Side-chain swaps in a minibinder against a Chloroflexota response regulator

The binder covers a mostly helical surface on its target, a response regulator transcription factor from Chloroflexota. Nonpolar side chains fill the middle of this patch, and charged ones border it.

Target sequence: MLRILLADDHALVRRGLEMVLRLEPDFELVGSVANGADAIRLARECRPDLAVLDLKMPRVDGIAATREIKRISPQTRIILLTGIDAGSEIAHAVEAGADGYVLKEVEPQELIHAIRTIAAGEAYLQPAVTKQLLTQLRGAGAPHPAPPHTAAAPPPPLTPREMEILQLMATSATNREIAEQLVISEETVRKHTKNILAKLDQPNRTQAVLYALRQGLIQLT

Starting binder, 67 residues: SESKELRKLKKKLKRYEASDDPYNKFFAELARDAIKYFEEKGENLDDNPNEYSEAFLKEFDERKKKQ

Predicted structure:
Amino acid sequence: MLRILLADDHALVRRGLEMVLRLEPDFELVGSVANGADAIRLARECRPDLAVLDLKMPRVDGIAATREIKRISPQTRIILLTGIDAGSEIAHAVEAGADGYVLKEVEPQELIHAIRTIAAGEAYLQPAVTKQLLTQLRGAGAPHPAPPHTAAAPPPPLTPREMEILQLMATSATNREIAEQLVISEETVRKHTKNILAKLDQPNRTQAVLYALRQGLIQLT
Amino acid sequence: SESKELRKLKKKLKRYEASDDPYNKFFAELARDAIKYFEEKGENLDDNPNEYSEAFLKEFDERKKKQ
């Protein structure tokens, strides 16, 4: 049973999503709330496996809720629902460290697929959302950082195999698909993924892919 | 004149009804009942969209309990 928390301030949207989630026999909707404050409270009480949060909510928005939920329930994976017109808010949403970003207008079946993908610890990246994220992150004036004079050593470079795996993550390939394409085991893919996350200092695969795209280490295809 | 929120809901219903997708059938049922409720009440949904939607959902839930 995948234990899911839902937060969206629009009552009809929230009810429709509840009905969709309840159709899935392996999903358990542990909470459905209208604001970020209640989402944080329920995440503390229920420790859900996954939270689906609307980006825009009054007072405590999805960004603030993501930060707090990650602090109080670090194992809770978070999907932020975003609009195509999110503007500069999307850059702040990436900084909050969510595990996935999904358009609010997506068909319900695609949301179910995103939930399953993120719950499995894999990256979920819609091309339109990814392009919007990159545009906002680069347009936010992420300067080319000069290394600090006395800084710690830079992270070790990725190996060629790690680069191959990272590029496949950017295509939203599953562990199984990556393993099949590279002719290795899924366990080996997971091991390389851990090393990639550590080397890039990123908390999850989605953040690692976004970081790598922003830095020009990999390209959208 | 018809509110923007009601027009949006009717447009979504038309799309959901054109689909055989079982998830869209559930959205269509909810949308159909909501449209009927808002038209019968005559309220301007744009004034308080969440408040009116919650009032509808309370009545919708009461009907489902009797089934």
């Amino acid at each position: 049973m995948l234990r899911i928390l839902l937060a969206d301030d629009h009552a009809l949207v929230r009810r429709g999503l509840e009905m969709v989630l309840r159709l899935e026999p392996d999903f358990e909707l542990v909470g459905s709330v209208a604001n970020g404050a209640d989402a944080i409270r329920l995440a503390r009480e229920c420790r859900p496996d996954l939270a689906v949060l609307d980006l825009k909510m009054p007072r405590v928005d999805g960004i603030a809720a993501t930060r707090e939920i990650k602090r109080i329930s670090p194992q809770t994976r978070i999907i932020l629902l975003t609009g195509i017109d999110a503007g500069s808010e999307i850059a702040h949403a990436v900084e909050a460290g969510a595990d996935g970003y999904v358009l609010k207008e997506v068909e319900p079946q695609e949301l179910i697929h995103a939930i399953r993908t993120i719950a499995a610890g894999e990256a979920y990246l819609q091309p339109a959302v990814t392009k919007q994220l990159l545009t906002q992150l680069r347009g936010a004036g992420a300067p080319h950082p000069a290394p600090p004079h006395t800084a710690a050593a830079p992270p070790p470079p990725l190996t060629p195999r790690e680069m191959e795996i990272l590029q496949l993550m950017a295509t939203s390939a599953t562990n199984r698909e990556i393993a099949e394409q590279l002719v290795i085991s899924e366990e080996t893919v997971r091991k390389h993924t851990k090393n990639i996350l550590a080397k890039l200092d990123q908390p999850n695969r989605t953040q690692a892919v976004l970081y790598a795209l922003r830095q020009g280490l990999i390209q959208l295809t | 004149s018809e509110s923007k929120e009601l027009r949006k809901l009717k447009k979504k219903l038309k799309r959901y009804e054109a689909s055989d997708d079982p998830y869209n059938k559930f959205f269509a049922e909810l949308a159909r009942d909501a449209i009927k409720y808002f038209e019968e009440k005559g309220e301007n949904l744009d004034d308080n969209p969440n408040e009116y939607s919650e009032a509808f959902l309370k009545e919708f839930d009461e009907r489902k309990k009797k089934q």

All structures and outcomes here are computed, and none has been confirmed by experiment. Each step alters the current lead, the best design so far, which is initially the starting binder. Residues belong to the binder unless labelled as the target's.

1. L30, in helix 2, rests against target R15. Does the L30->V variant hold the target more tightly? Result: Seemingly not; its predicted grip loosens. No reliable pose emerges, but valine's shorter reach and poorer fit in helices may both matter.

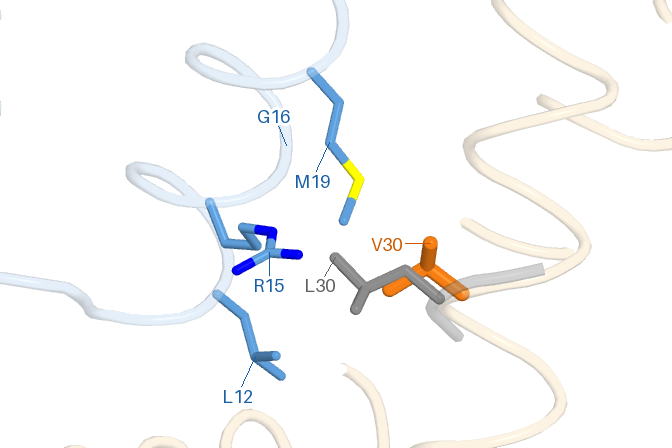
L30->V beside target L12, R15, G16 and M19, with the old side chain gray, the new one orange and target residues blue. Throughout, dashed lines are the polar contacts of just the one model drawn; the text goes by what most predictions agree on, which may be fewer bonds.

2. Loop residue D21 hydrogen-bonds to target Q109. Y23, in helix 2, touches target V20, L23, P108 and Q109 and hydrogen-bonds to target E24. L57, in helix 3, covers target A11, L12 and R15. Would D21->H/Y23->K/L57->W lose grip? Result: Yes, its grip is expected to loosen. Its placement is uncertain, and no single swap can be blamed.

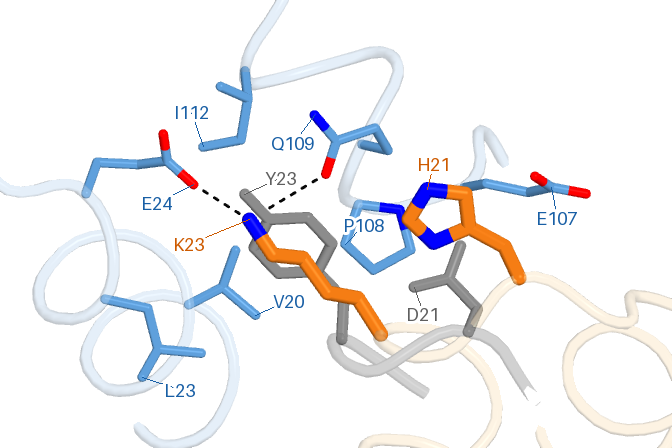
D21->H/Y23->K beside target V20, L23, E24, E107, P108, Q109 and I112.

3. D21 both touches and hydrogen-bonds to target Q109. Does D21->P leave binding better or worse? Result: Neither; predicted binding is about equal, and the lead stays. Proline makes no lasting contact, while binder R15 trades its salt bridge to target E107 for contact with target E105. The aspartate's hydrogen bond appears dispensable.

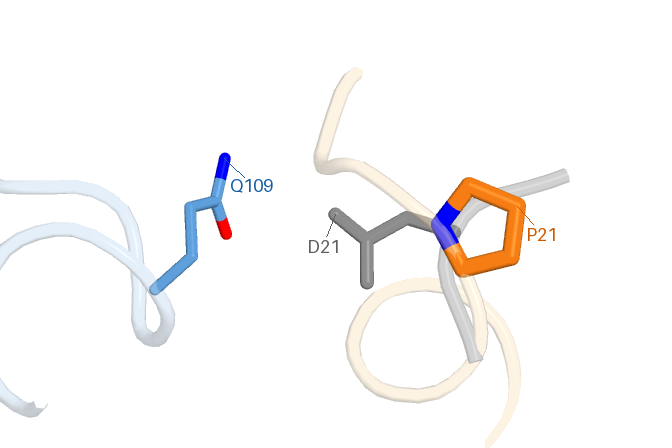
D21->P beside target Q109.

4. S53, in helix 3, touches target L12. If the current lead acquires S53->Y, which way does binding move? Result: Upward, by prediction, and the swap is carried forward. Tyrosine reaches target H10 as well as L12, so broader coverage may explain the gain. L30 also picks up target L12, while D21 loses a hydrogen bond to target Q109 and sits near the like-charged target E107.

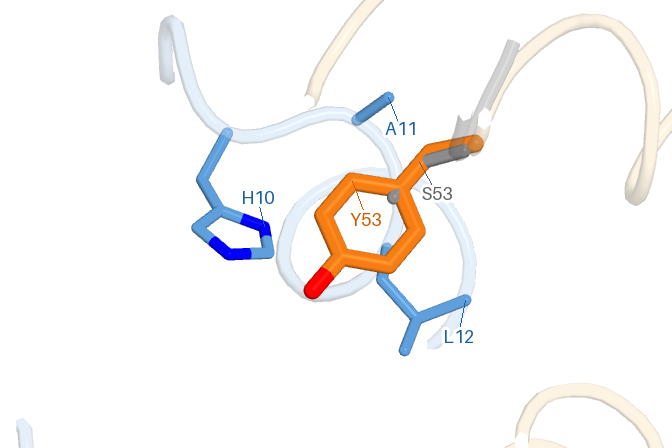
S53->Y beside target H10, A11 and L12.

5. N24, in helix 2, hydrogen-bonds to target E107 and touches target P108. Is N24->S a gain or a loss? Result: A predicted loss. Serine keeps neither contact steadily, probably because it is too short.

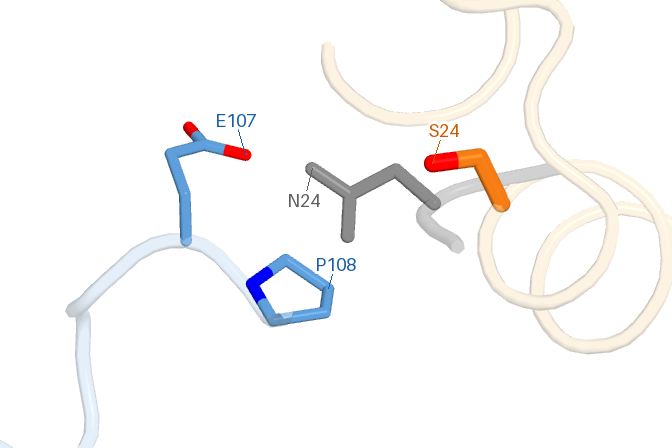
N24->S beside target E107 and P108.

6. D21 lies against target E107, P108 and Q109, and L57 against target A11 and R15. D61, in helix 3, forms a salt bridge with target R15. Does D21->K/L57->F/D61->M hold on more tightly? Result: Seemingly not; its modelled grip loosens greatly, with no dependable pose. Methionine cannot form the salt bridge, a plausible cause, though the three effects cannot be separated.

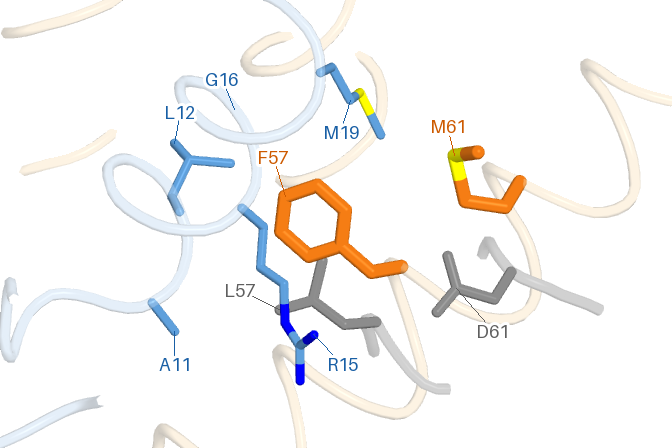
L57->F/D61->M beside target A11, L12, R15, G16 and M19.

7. Y23 spans target V20, L23, P108 and Q109 and hydrogen-bonds to target E24. Would the Y23->V variant lose grip? Result: Yes, its predicted grip loosens sharply. Valine retains only target V20 and P108, and L30 loses contact with target R15. The site seems to need tyrosine's reach, its polar tip or both.

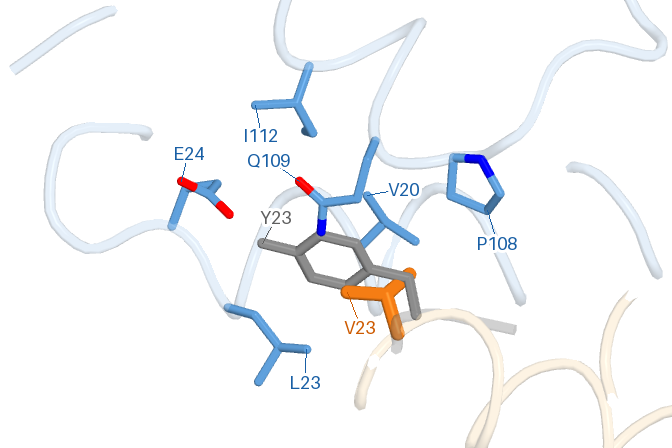
Y23->V beside target V20, L23, E24, P108, Q109 and I112.

8. Binder R15, in helix 1, only grazes target E105 in the current lead. Does R15->F leave binding better or worse? Result: Far worse, as computed. Phenylalanine lies against target E105, and D21 regains a hydrogen bond to target Q109. Those contacts do not explain the drop, but losing a positive charge near the acidic target E105 and E107 might.

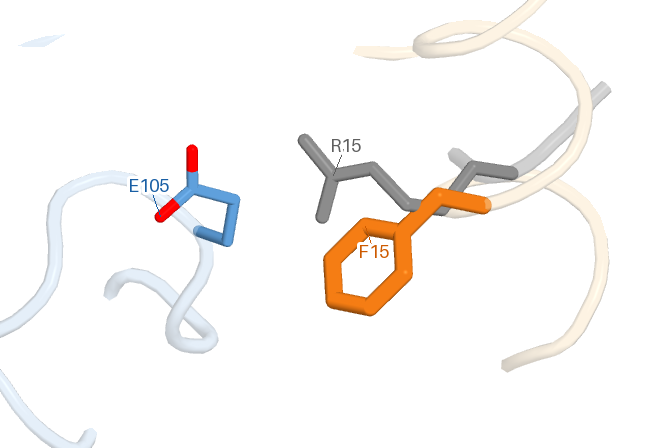
Binder R15->F beside target E105.

9. In helix 2, P22 touches target Q109 and F26 touches target M19 and L23. Y53 covers target H10 and L12. Which way does binding move with P22->E/F26->V/Y53->E? Result: Upward, by prediction, and all three swaps enter the lead. E22 meets target L23, V26 keeps both of phenylalanine's partners, and E53 touches target L12 and hydrogen-bonds to the backbone of target A11 and L12. Y23 adds packing against target E24 and I112. No one swap can take the credit.

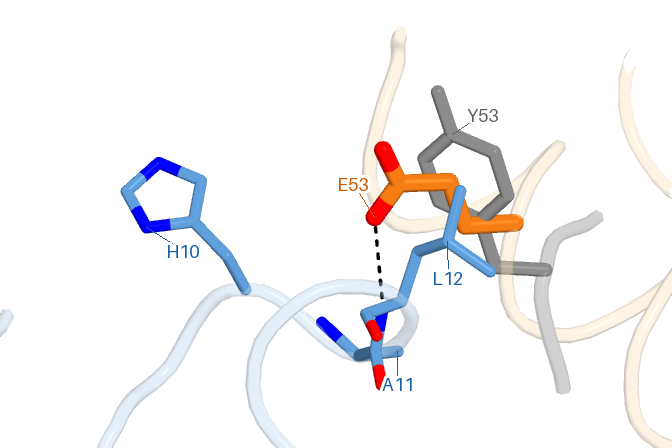
Y53->E beside target H10, A11 and L12.

10. E53 hydrogen-bonds to the target backbone at A11 and L12. Is E53->S a gain or a loss? Result: Seemingly neither; a predicted wash, so E53 stays. Serine only brushes those residues, and L57 loses target L12. The backbone bonds apparently add little, which suggests that the previous gain owes more to P22->E/F26->V as a pair.

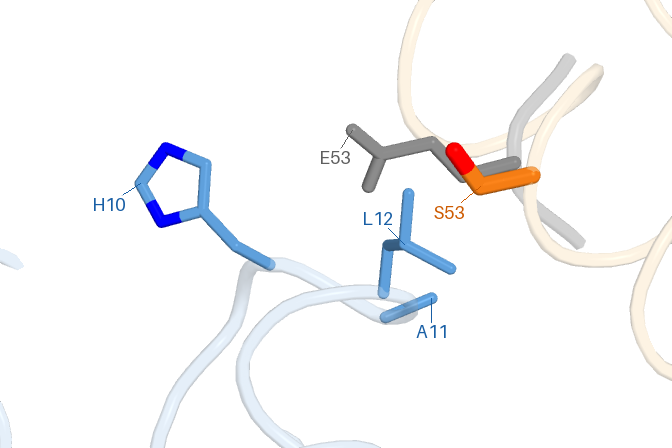
E53->S beside target H10, A11 and L12.

11. L9, in helix 1, touches target L12. In helix 3, N50 hydrogen-bonds to the backbone of target D9, and L57 covers target A11, L12 and R15. Does L9->A/N50->L/L57->W hold on more tightly? Result: Seemingly not; its computed grip is far looser, and its position is unresolved. Lost packing, a lost hydrogen bond or crowding by tryptophan could each contribute.

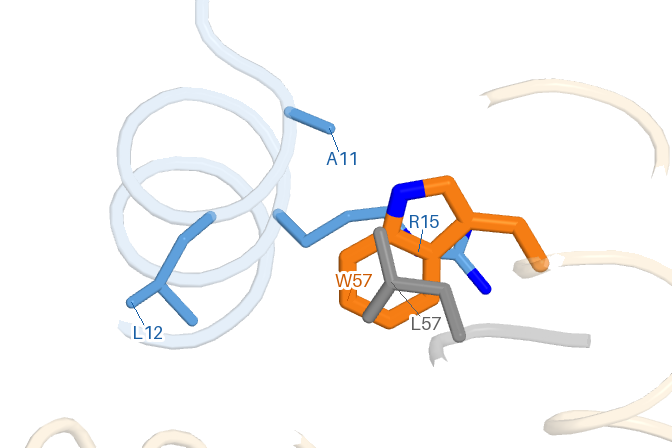
L57->W beside target A11, L12 and R15.

12. Binder R15 now forms a salt bridge with target E107. L30 touches target L12, R15 and M19, and L57 touches target A11, L12 and R15. Would R15->I/L30->I/L57->P lose grip? Result: Yes, a great deal by prediction, and no trustworthy pose remains. Proline may disrupt helix 3, though the lost charge or the reshaped side chain at position 30 could also matter.

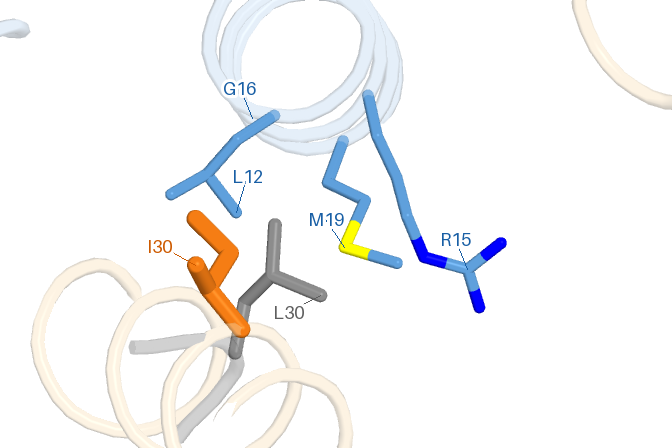
L30->I beside target L12, R15, G16 and M19.

13. Y23 sits among target V20, L23, E24, P108, Q109 and I112, hydrogen-bonding to that glutamate. Does Y23->F leave binding better or worse? Result: Far worse, as modelled. The ring keeps all its neighbors, but the hydrogen bond disappears. Because phenylalanine is tyrosine without the hydroxyl, this points strongly to the bond with target E24.

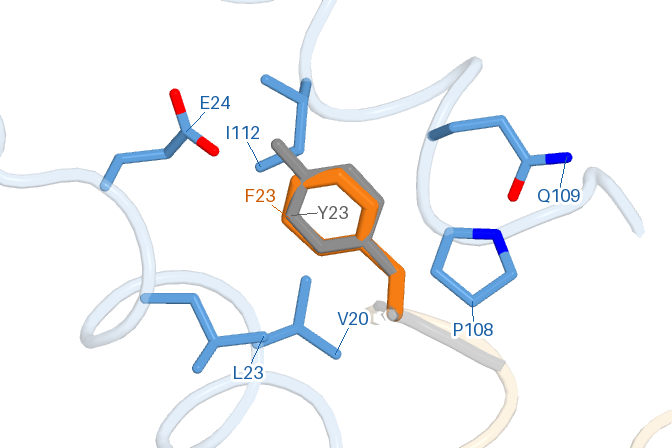
Y23->F beside target V20, L23, E24, P108, Q109 and I112.

14. L30 nestles against target L12, R15 and M19. If the current lead acquires L30->M, which way does binding move? Result: Downward, by prediction. Methionine touches the same residues, so the contacts offer no explanation. Its more flexible chain may cost more to hold in place.

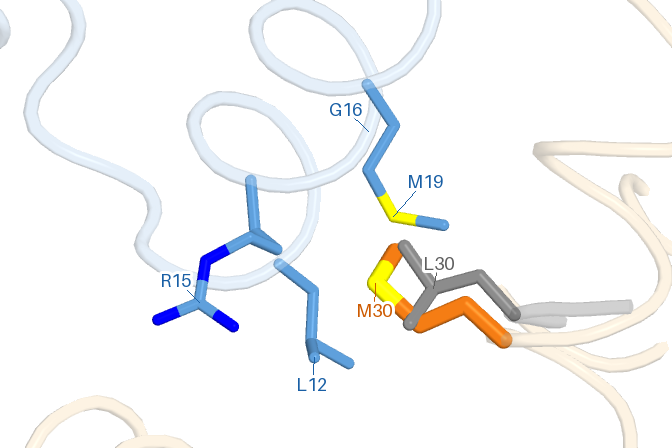
L30->M beside target L12, R15, G16 and M19.

15. D61 pairs its negative charge with target R15. Is D61->Q a gain or a loss? Result: A large predicted loss. Neutral glutamine scarcely meets the arginine, and E53 loses its backbone bond to target A11. The salt bridge is probably a major support.

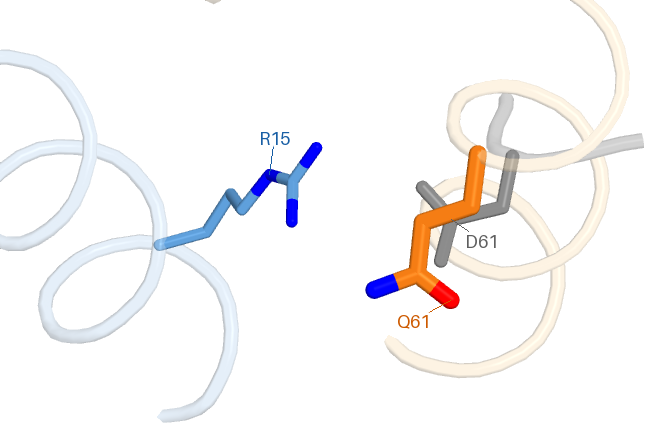
D61->Q beside target R15.

16. D61 forms that salt bridge through a short side chain. Does the D61->E variant hold on more tightly? Result: Seemingly not; its predicted grip loosens, though less than with glutamine. The bridge survives, so charge alone appears insufficient. Glutamate's extra carbon may give a less comfortable geometry.

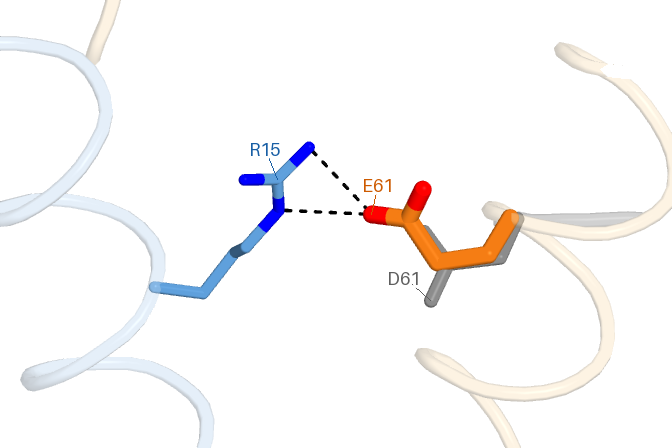
D61->E beside target R15.

17. L30 occupies the space by target L12, R15 and M19. Would the L30->F variant lose grip? Result: Yes, its grip is expected to loosen. The ring adds target G16, and Y16 reaches target P108, but F27 loses target L17 and L57 loses target L12. The extra bulk may unsettle neighboring packing.

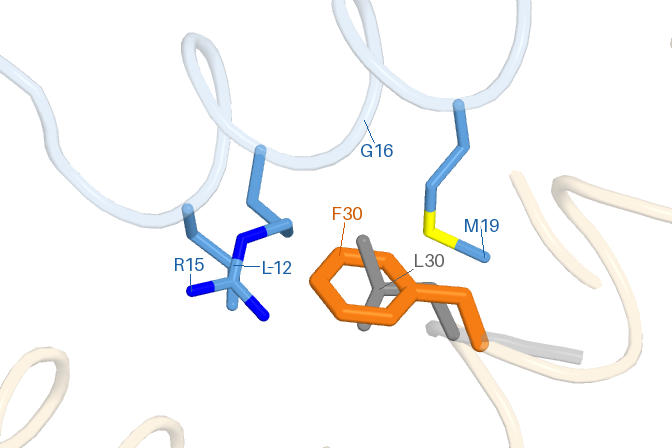
L30->F beside target L12, R15, G16 and M19.

18. F27, in helix 2, lies over target G16, L17, V20 and P108. Does F27->L leave binding better or worse? Result: Better, as predicted, and the swap is kept. Leucine retains target G16, V20 and P108 but drops L17, and N24 loses its hydrogen bond to target E107. Lost contacts do not explain a gain; perhaps the smaller side chain seats more easily against the target helix.

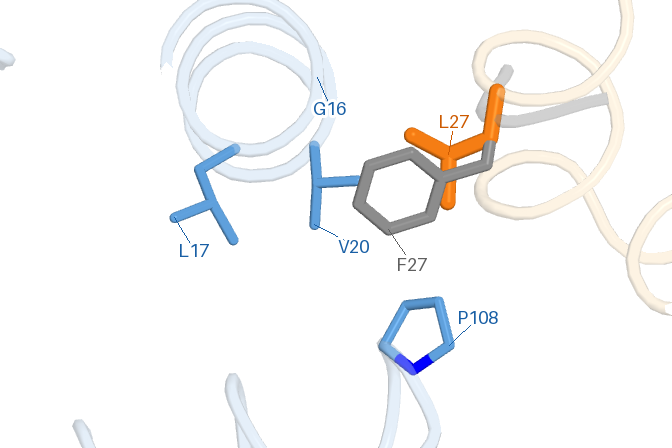
F27->L beside target G16, L17, V20 and P108.

The best design overall comes from step 18. It differs from the start by P22->E/F26->V/F27->L/S53->E and is predicted to bind far better, with a confidently modelled interface.

Final binder: SESKELRKLKKKLKRYEASDDEYNKVLAELARDAIKYFEEKGENLDDNPNEYEEAFLKEFDERKKKQ

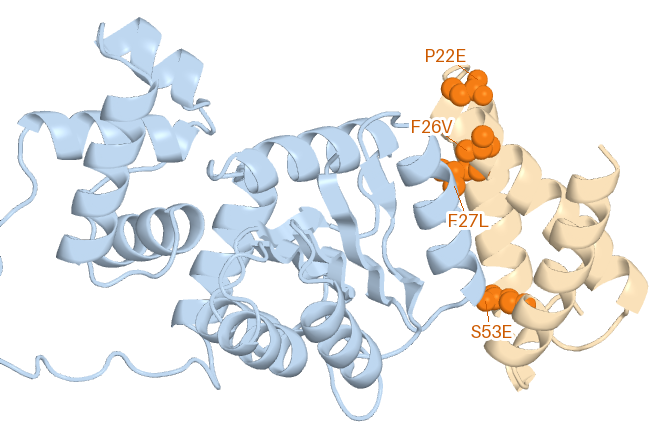
The whole final complex, with the target pale blue, the binder pale orange and side chains that differ from the start as orange spheres.

The predictions favor a nonpolar center held by specific polar partners. The clearest preferences are tyrosine at 23, hydrogen-bonded to target E24, and aspartate at 61, paired with target R15. Arginine at binder position 15, near target E105 and E107, fares far better than phenylalanine, and asparagine at 24 fares better than serine.

In the center, they favor leucine at 27, over target G16, V20 and P108, and leucine at 30, against target L12, R15 and M19. E22 and V26, both by target L23, are supported only as a pair. L57 covers target A11 and R15, but it changes only alongside other swaps, so its own importance is uncertain. Positions 21 and 53 look more tolerant: proline matches aspartate at 21, while at 53 glutamate matches serine and tyrosine improves on serine in an earlier lead.

The predictions argue against removing the hydroxyl at 23, neutralizing or lengthening the acid at 61, and putting a smaller, bulkier or more flexible side chain at 30, even when the replacement touches more of the target.